Designing a minibinder against an acyl-CoA thioester hydrolase

The target was an acyl-CoA thioester hydrolase from Flavobacteriales.

Target sequence: MGLLLELKIKKTIMTLEEKILKAETRIFKAVFPSTTNHYDTLFGGTALYHMDEVAFIAATRFSRQKMVTVSSDKIDFKKPIPAGTIIELVGSVTHVGNTSLKVKVEIFIEQMYSDNREKAITGEFTFVAIDDDKQPVSIIKD

Starting binder sequence: NMRADVRLFLSRRFRYSLVKSEADYQAFHDEGVELLSKFYGPEYRDELEEIVQEFLDEQKAAQ

The predicted pose of the binder on its target:
Amino acid sequence: MGLLLELKIKKTIMTLEEKILKAETRIFKAVFPSTTNHYDTLFGGTALYHMDEVAFIAATRFSRQKMVTVSSDKIDFKKPIPAGTIIELVGSVTHVGNTSLKVKVEIFIEQMYSDNREKAITGEFTFVAIDDDKQPVSIIKD
Amino acid sequence: NMRADVRLFLSRRFRYSLVKSEADYQAFHDEGVELLSKFYGPEYRDELEEIVQEFLDEQKAAQ
């Protein structure tokens, strides 16, 4: 066991942490009336669509591999998203397995004319890396 | 409207997913209805099931 093995371990850890940080994805959207229901809140399918997009982007930016969504769960819907607000979606890689990875997506509501920011929705998305034959493949961690 | 909103979501999720077998189709259906029901509310479940099934039937016909 030696200094060389310790240095390889440290490099691997720093590379993985660096990839996680660089993959973090933030998207800002204005919530217009055309995307809201009759209660003036964002359509549920639109919200989910944005979450899927942010999660997919984060997973792809981390791995640079073909990624497919396997599941989403742990959806915590704390509050509806009103028209006339700005939303920020943040996708963060939280777990890297052999062929799968998990992305946490958070949606924050931001008022247009103040700096108030509050969490509205969270969820967890699981992706699997695939090859050209659509078979699971090991995730590149470096 | 809700139908258009739901169909856009399903189209996107389907493209990001690998749906090949009948089991894959059933899993996609069940997860889609569950997720959409959380966002729209349980009173919309029957309509959501109809929309999701209709979408998946279209995808099967296109394969």

All structures and effects on binding described here were computed, and none has been tested by experiment.

The first round changed a loop residue of the binder, Leu18Met, and was disfavored by the calculation. Leucine had rested against the target's Val68 and Lys134, whereas the methionine variant could not be placed reliably on the target. Both side chains are hydrophobic, so the difference may lie in shape, methionine being longer, unbranched and more flexible. The starting design was kept.

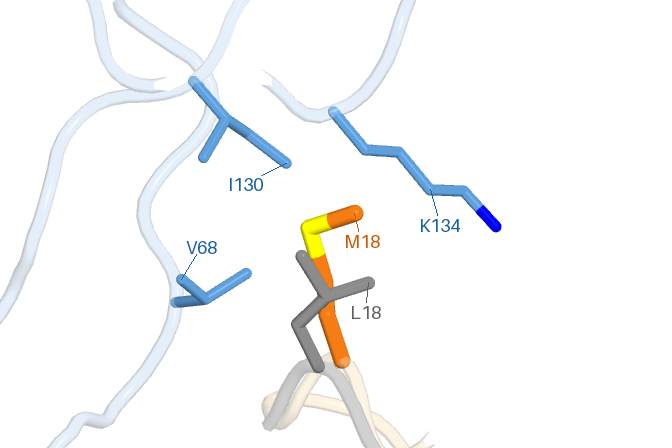
Leu18Met, with the variant laid onto the earlier design's pose, showing the old side chain in gray, the new one in orange and the target's Val68, Ile130 and Lys134 in blue. Only one of the repeated predictions is pictured each time, with dashes for its possible hydrogen bonds; the text goes by what most predictions agree on, which may be fewer bonds.

Ser17Gln, at the neighboring loop position, was predicted to be strongly deleterious. Serine had only grazed the target's Val68 and Thr69, yet with glutamine the model found no convincing binding arrangement. Such light contacts explain little, although there may have been no room for a larger side chain beside the target strand.

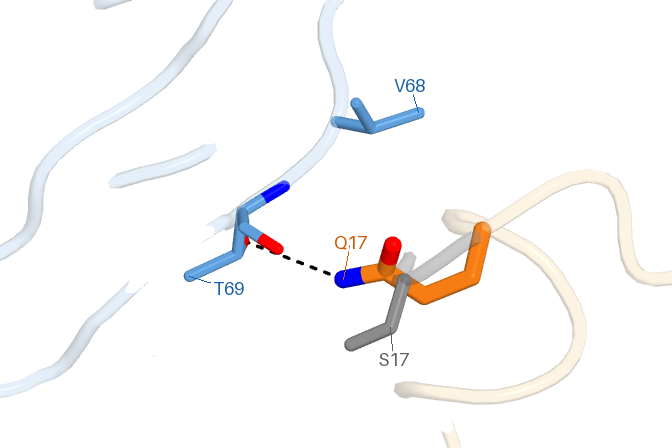
Ser17Gln beside the target's Val68 and Thr69.

In round three, Tyr16Arg in the binder's first helix was strongly favored by the calculation. Like tyrosine, arginine lay against the target's Phe56 and made a backbone-to-backbone hydrogen bond with its Thr69. Elsewhere, the binder's Lys38 gained a contact with the target's Ile75. The unchanged contacts at position 16 do not explain so large an effect, but a positive charge may suit the nearby acidic Asp52 and Glu53 of the target. This variant became the best design so far.

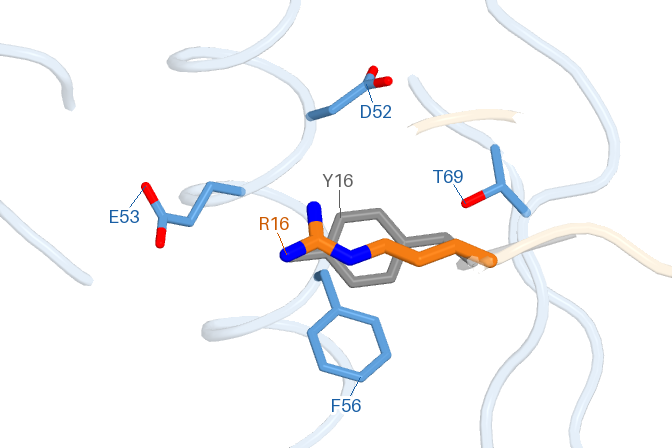
Tyr16Arg with the target's Asp52, Glu53, Phe56 and Thr69.

With Arg16 carried forward, round four made Phe39Trp in the second helix, which the calculation disfavored. Phenylalanine had nestled among the target's Gly44, Ala47, Leu48, Ile75, Phe77 and Ile121. Tryptophan reached the target's Phe43 but gave up Leu48 and Ile75. The binder's Arg13 also lost its packing against the target's Asp52 and Thr69, as did the binder's Leu35 against the target's Ser72. The larger ring probably fitted this hydrophobic patch less well and shifted other parts of the interface.

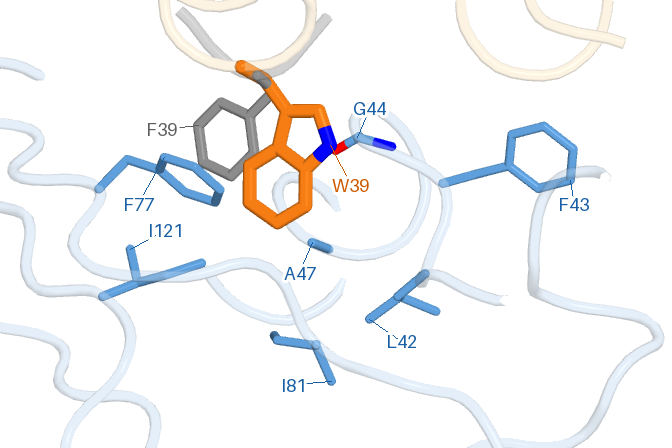
Phe39Trp among target residues including Phe43, Gly44, Ala47, Phe77 and Ile121.

The calculation strongly disfavored the next change, Arg13Gln in the first helix. Arginine had formed a salt bridge with the target's Asp52, lain against Asp52 and Thr69, and made a hydrogen bond to Ser72. The glutamine variant had no dependable placement. A shorter, neutral side chain cannot form that salt bridge, which plausibly accounted for part of the loss.

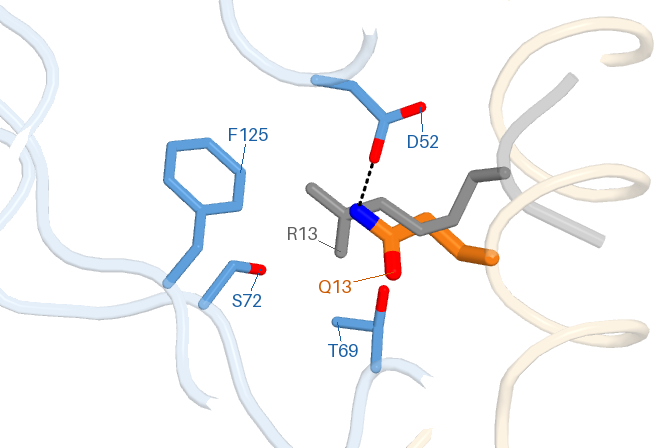
Arg13Gln with the target's Asp52, Thr69, Ser72 and Phe125.

Round six returned to the binder's loop with Leu18Asn, predicted to be highly deleterious. Where leucine had covered the target's Val68 and Lys134, asparagine left the whole complex uncertain. Asparagine is close to leucine in size but polar, and presumably a poor partner for a valine and the hydrocarbon stem of a lysine. Together with the methionine result, this suggested that both shape and hydrophobicity mattered.

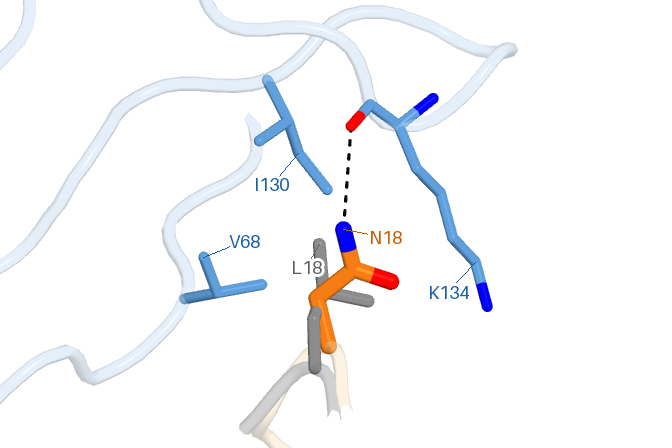
Leu18Asn near the target's Val68, Ile130 and Lys134.

Arg13Lys followed in the first helix and was heavily disfavored by the calculation. Arginine's contacts with the target's Asp52, Thr69 and Ser72 gave way to a binder with no well-defined position. Since lysine is also positive, charge alone was apparently insufficient. Arginine's flat guanidinium group reaches farther and donates hydrogen bonds in several directions, which may have let it engage the aspartate and the serine together.

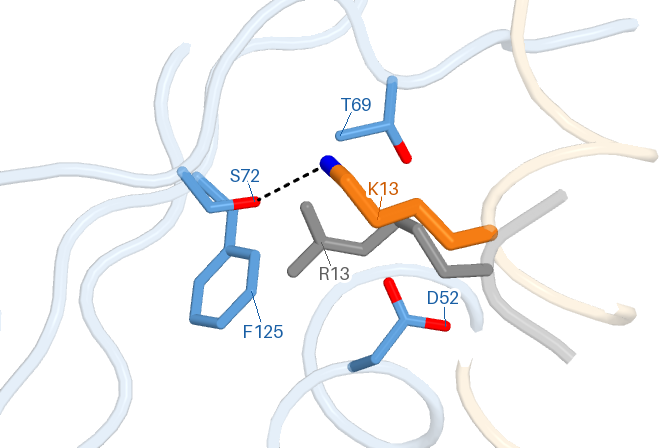
Arg13Lys alongside the target's Asp52, Thr69, Ser72 and Phe125.

In round eight, Arg12Phe in the same helix was predicted to be strongly deleterious. Arginine had leaned on the target's Tyr49, and no trustworthy complex emerged after its replacement. Two aromatic rings can pack together, but a flexible, positively charged side chain may have met this tyrosine more easily than a rigid ring could.

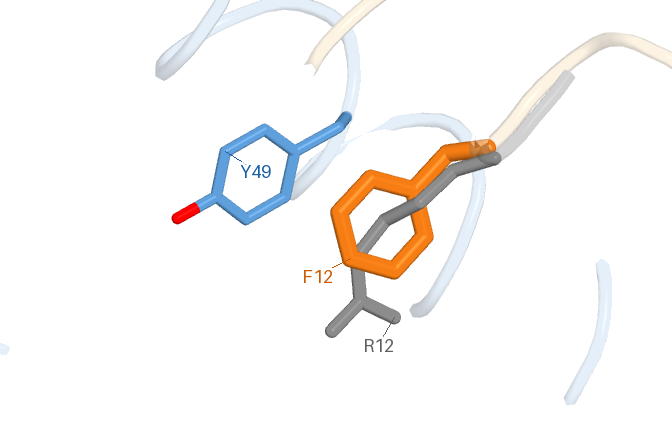
Arg12Phe, laid onto the earlier design's pose, beside the target's Tyr49.

Tyr40Phe, in the binder's second helix, was strongly disfavored by the calculation. Tyrosine had sat against the target's Gly44, while the phenylalanine variant could not be positioned with confidence. The change removed only a hydroxyl group, for which no hydrogen bond to the target had been seen, so the contacts leave this result unexplained.

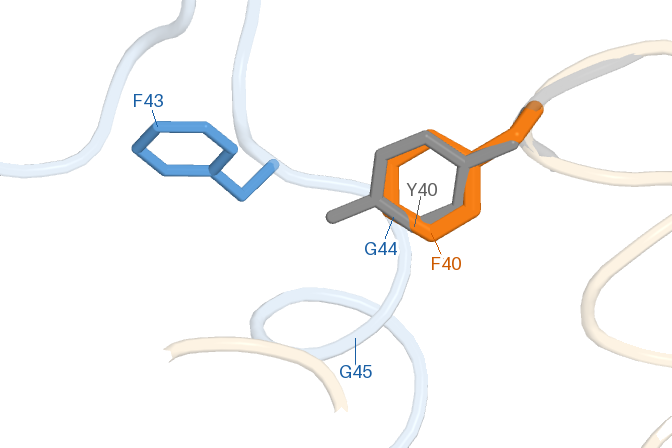
Tyr40Phe, superimposed on the earlier design's pose, with the target's Phe43, Gly44 and Gly45.

Round ten reversed a charge in the second helix with Glu31Lys, and the predicted effect was highly deleterious. Glutamate had touched the target's Ser71 and formed a hydrogen bond with the backbone of Ser72. With lysine, the binding mode was unresolved. A charged lysine side chain can donate hydrogen bonds but cannot accept them, so it probably could not take glutamate's place along this strand.

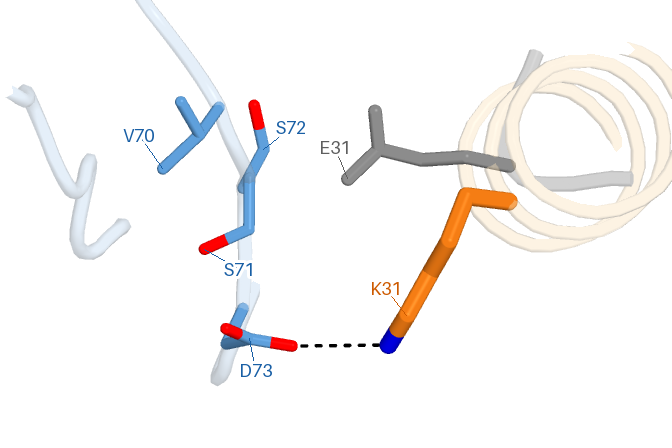
Glu31Lys beside the target's Val70, Ser71, Ser72 and Asp73.

Next came Phe9His in the first helix, which the calculation strongly disfavored. The phenyl ring had lain across Gly45, Leu48 and Tyr49 on a target helix, and the histidine variant yielded no reliable model of binding. Histidine retains a flat ring but is smaller and more polar, likely a poor match for this largely nonpolar surface.

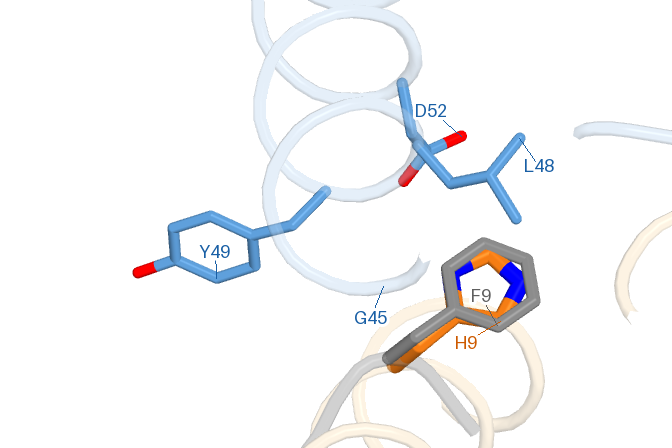
Phe9His with the target's Gly45, Leu48, Tyr49 and Asp52.

Round twelve repeated Leu18Met, now in the binder carrying Arg16, and it was predicted to be strongly deleterious. Leucine still met the target's Val68 and Lys134 in the best design so far, and methionine again left the binder's placement in doubt. The apparent preference for a branched hydrophobic side chain thus held with either residue at position 16.

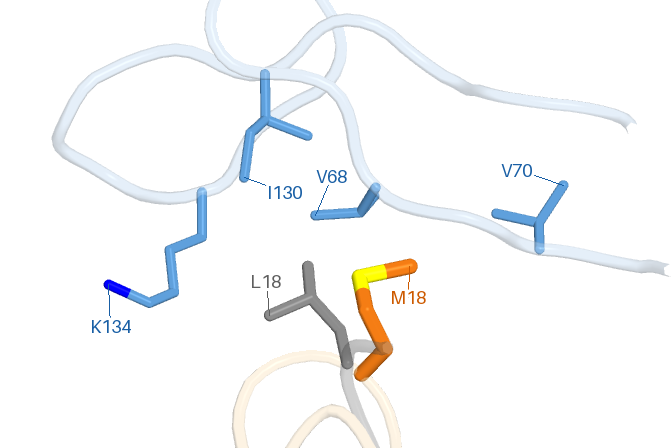
Leu18Met near the target's Val68, Val70, Ile130 and Lys134.

Glu31Gln, in round thirteen, was predicted to be beneficial. Glutamine kept glutamate's contact with the target's Ser71 and its hydrogen bond to the backbone of Ser72, and added one to the backbone of Val70. An amide both donates and accepts hydrogen bonds, whereas a carboxylate only accepts them, so glutamine may have better complemented the exposed backbone groups of the strand. Gln31 joined Arg16 in the best design so far.

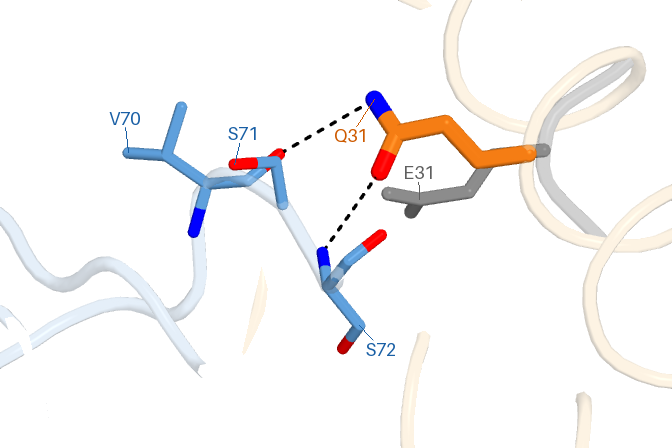
Glu31Gln beside the target's Val70, Ser71 and Ser72.

The calculation favored the following change, Leu8Arg in the first helix. Leucine had made no consistent contact with the target, but arginine lay against the target's Tyr49, and the binder's Arg12 gained a hydrogen bond to that same tyrosine. The longer side chain apparently brought an unused position into the interface, letting arginines one helical turn apart share a partner. The best design so far now carried Arg8, Arg16 and Gln31.

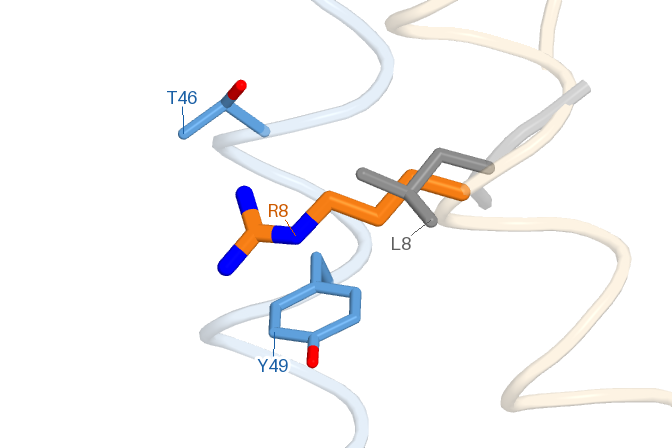
Leu8Arg with the target's Thr46 and Tyr49.

In round fifteen, Leu35Glu in the second helix was disfavored by the calculation. Leucine had rested on the target's Ser72 and Ile75. Glutamate exchanged that packing for a hydrogen bond to Ser72, while the binder's Arg13 lost its own bond to that serine. The new hydrogen bond seems to have displaced an existing one and cost a hydrophobic contact as well.

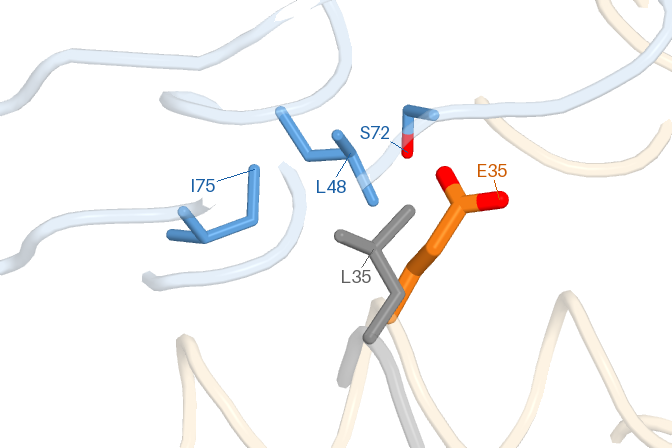
Leu35Glu among the target's Leu48, Ser72 and Ile75.

Gln31Tyr, one turn earlier in that helix, was predicted to be highly deleterious. In the best design so far, glutamine still touched the target's Ser71, although its backbone hydrogen bonds were no longer evident, which makes their role less certain. The tyrosine variant settled into no credible complex. Its bulky, rigid ring may have been hard to accommodate against the strand.

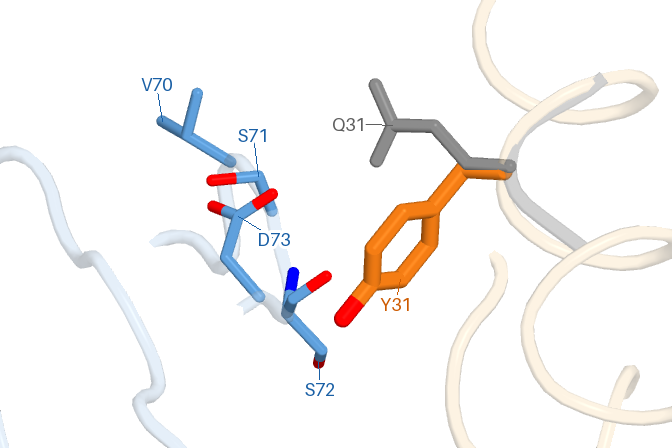
Gln31Tyr, laid onto the earlier design's pose, with the target's Val70, Ser71, Ser72 and Asp73.

Round seventeen introduced Arg13Ile into the first helix, and the calculation strongly disfavored it. Isoleucine could supply neither the salt bridge to the target's Asp52 nor the hydrogen bond to its Ser72, and the binder's position became uncertain. Neutral polar, positive and hydrophobic replacements had now all fared poorly, pointing to a need for arginine's combination of reach, charge and hydrogen bonding.

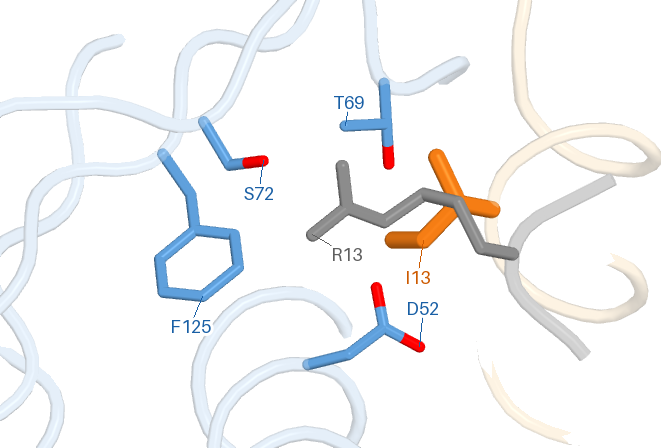
Arg13Ile with the target's Asp52, Thr69, Ser72 and Phe125.

For Phe9Glu, also in the first helix, the prediction was strongly deleterious. Phenylalanine at this stage contacted the target's Gly45 and Leu48, and the glutamate variant lacked a clear binding mode. As with histidine, losing the nonpolar ring was a likely cause. A negative charge near the target's Asp52 may have added to the cost.

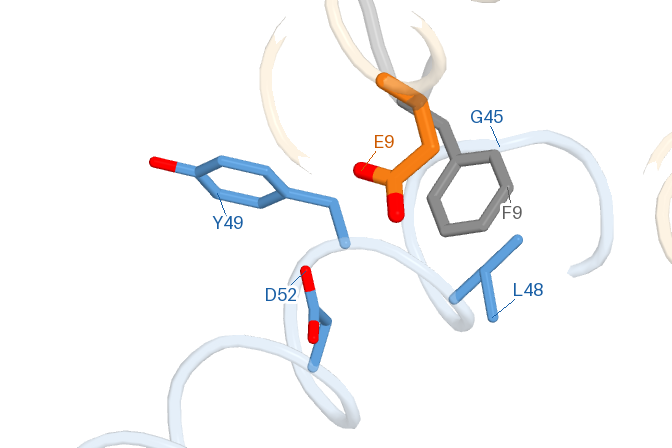
Phe9Glu near the target's Gly45, Leu48, Tyr49 and Asp52.

Gln31Val, in round nineteen, was strongly disfavored by the calculation. Glutamine had reached the target's Ser71, whereas valine made no lasting contact with the target. Valine is short, has no side-chain hydrogen-bonding group and is less suited to helices. Across all the variants tried, this binder position seemed to prefer a slender polar side chain able to accept a hydrogen bond.

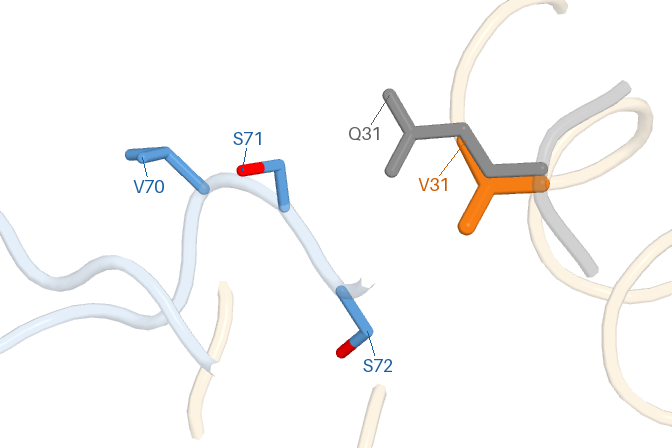
Gln31Val beside the target's Val70, Ser71 and Ser72.

The best design overall was the one from round fourteen, combining Leu8Arg, Tyr16Arg and Glu31Gln. The calculation strongly favored it over the starting binder, and its interface was predicted with confidence.

Final binder sequence: NMRADVRRFLSRRFRRSLVKSEADYQAFHDQGVELLSKFYGPEYRDELEEIVQEFLDEQKAAQ

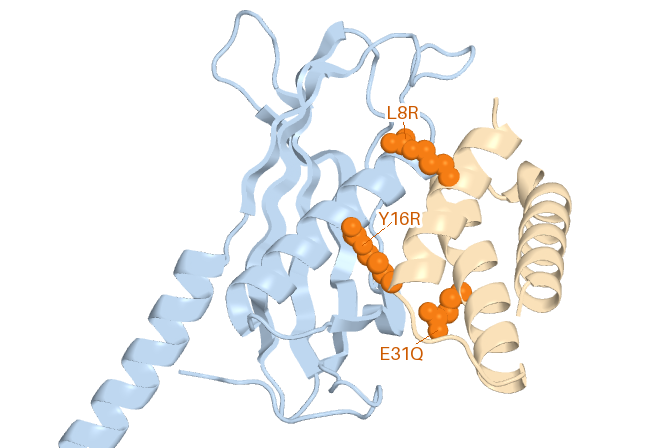
The whole final complex, with the target in pale blue, the binder in pale orange and the side chains that differ from the start as orange spheres.

Taken together, the predictions favored a binder with closely fitted nonpolar side chains. These were Phe9 against the target's Gly45 and Leu48, Leu18 against its Val68 and Lys134, Leu35 against its Ile75, and Phe39 in the patch around its Leu48, Phe77 and Ile121. Tyrosine was preferred to phenylalanine at binder position 40, beside the target's Phe43 and Gly44. The binder's Asp5, hydrogen-bonded to the target's Gly45 and Thr46, and its Leu36, against the target's Leu48, also belonged to the interface but were never varied.

Among the polar positions, the predictions favored Arg13 linking the target's Asp52 and Ser72, Arg8 and Arg12 at its Tyr49, and Arg16 against its Phe56. Along the target strand from Val68 to Ser72, they favored the small Ser17, hydrogen-bonded in the final model to the target's Thr69 backbone, and the amide of Gln31. They argued against polar groups on the hydrophobic contacts, extra bulk at binder positions 17, 31 and 39, and lysine or valine at position 31. Even conservative replacements, such as lysine for Arg13 or methionine for Leu18, were predicted to weaken binding to this target.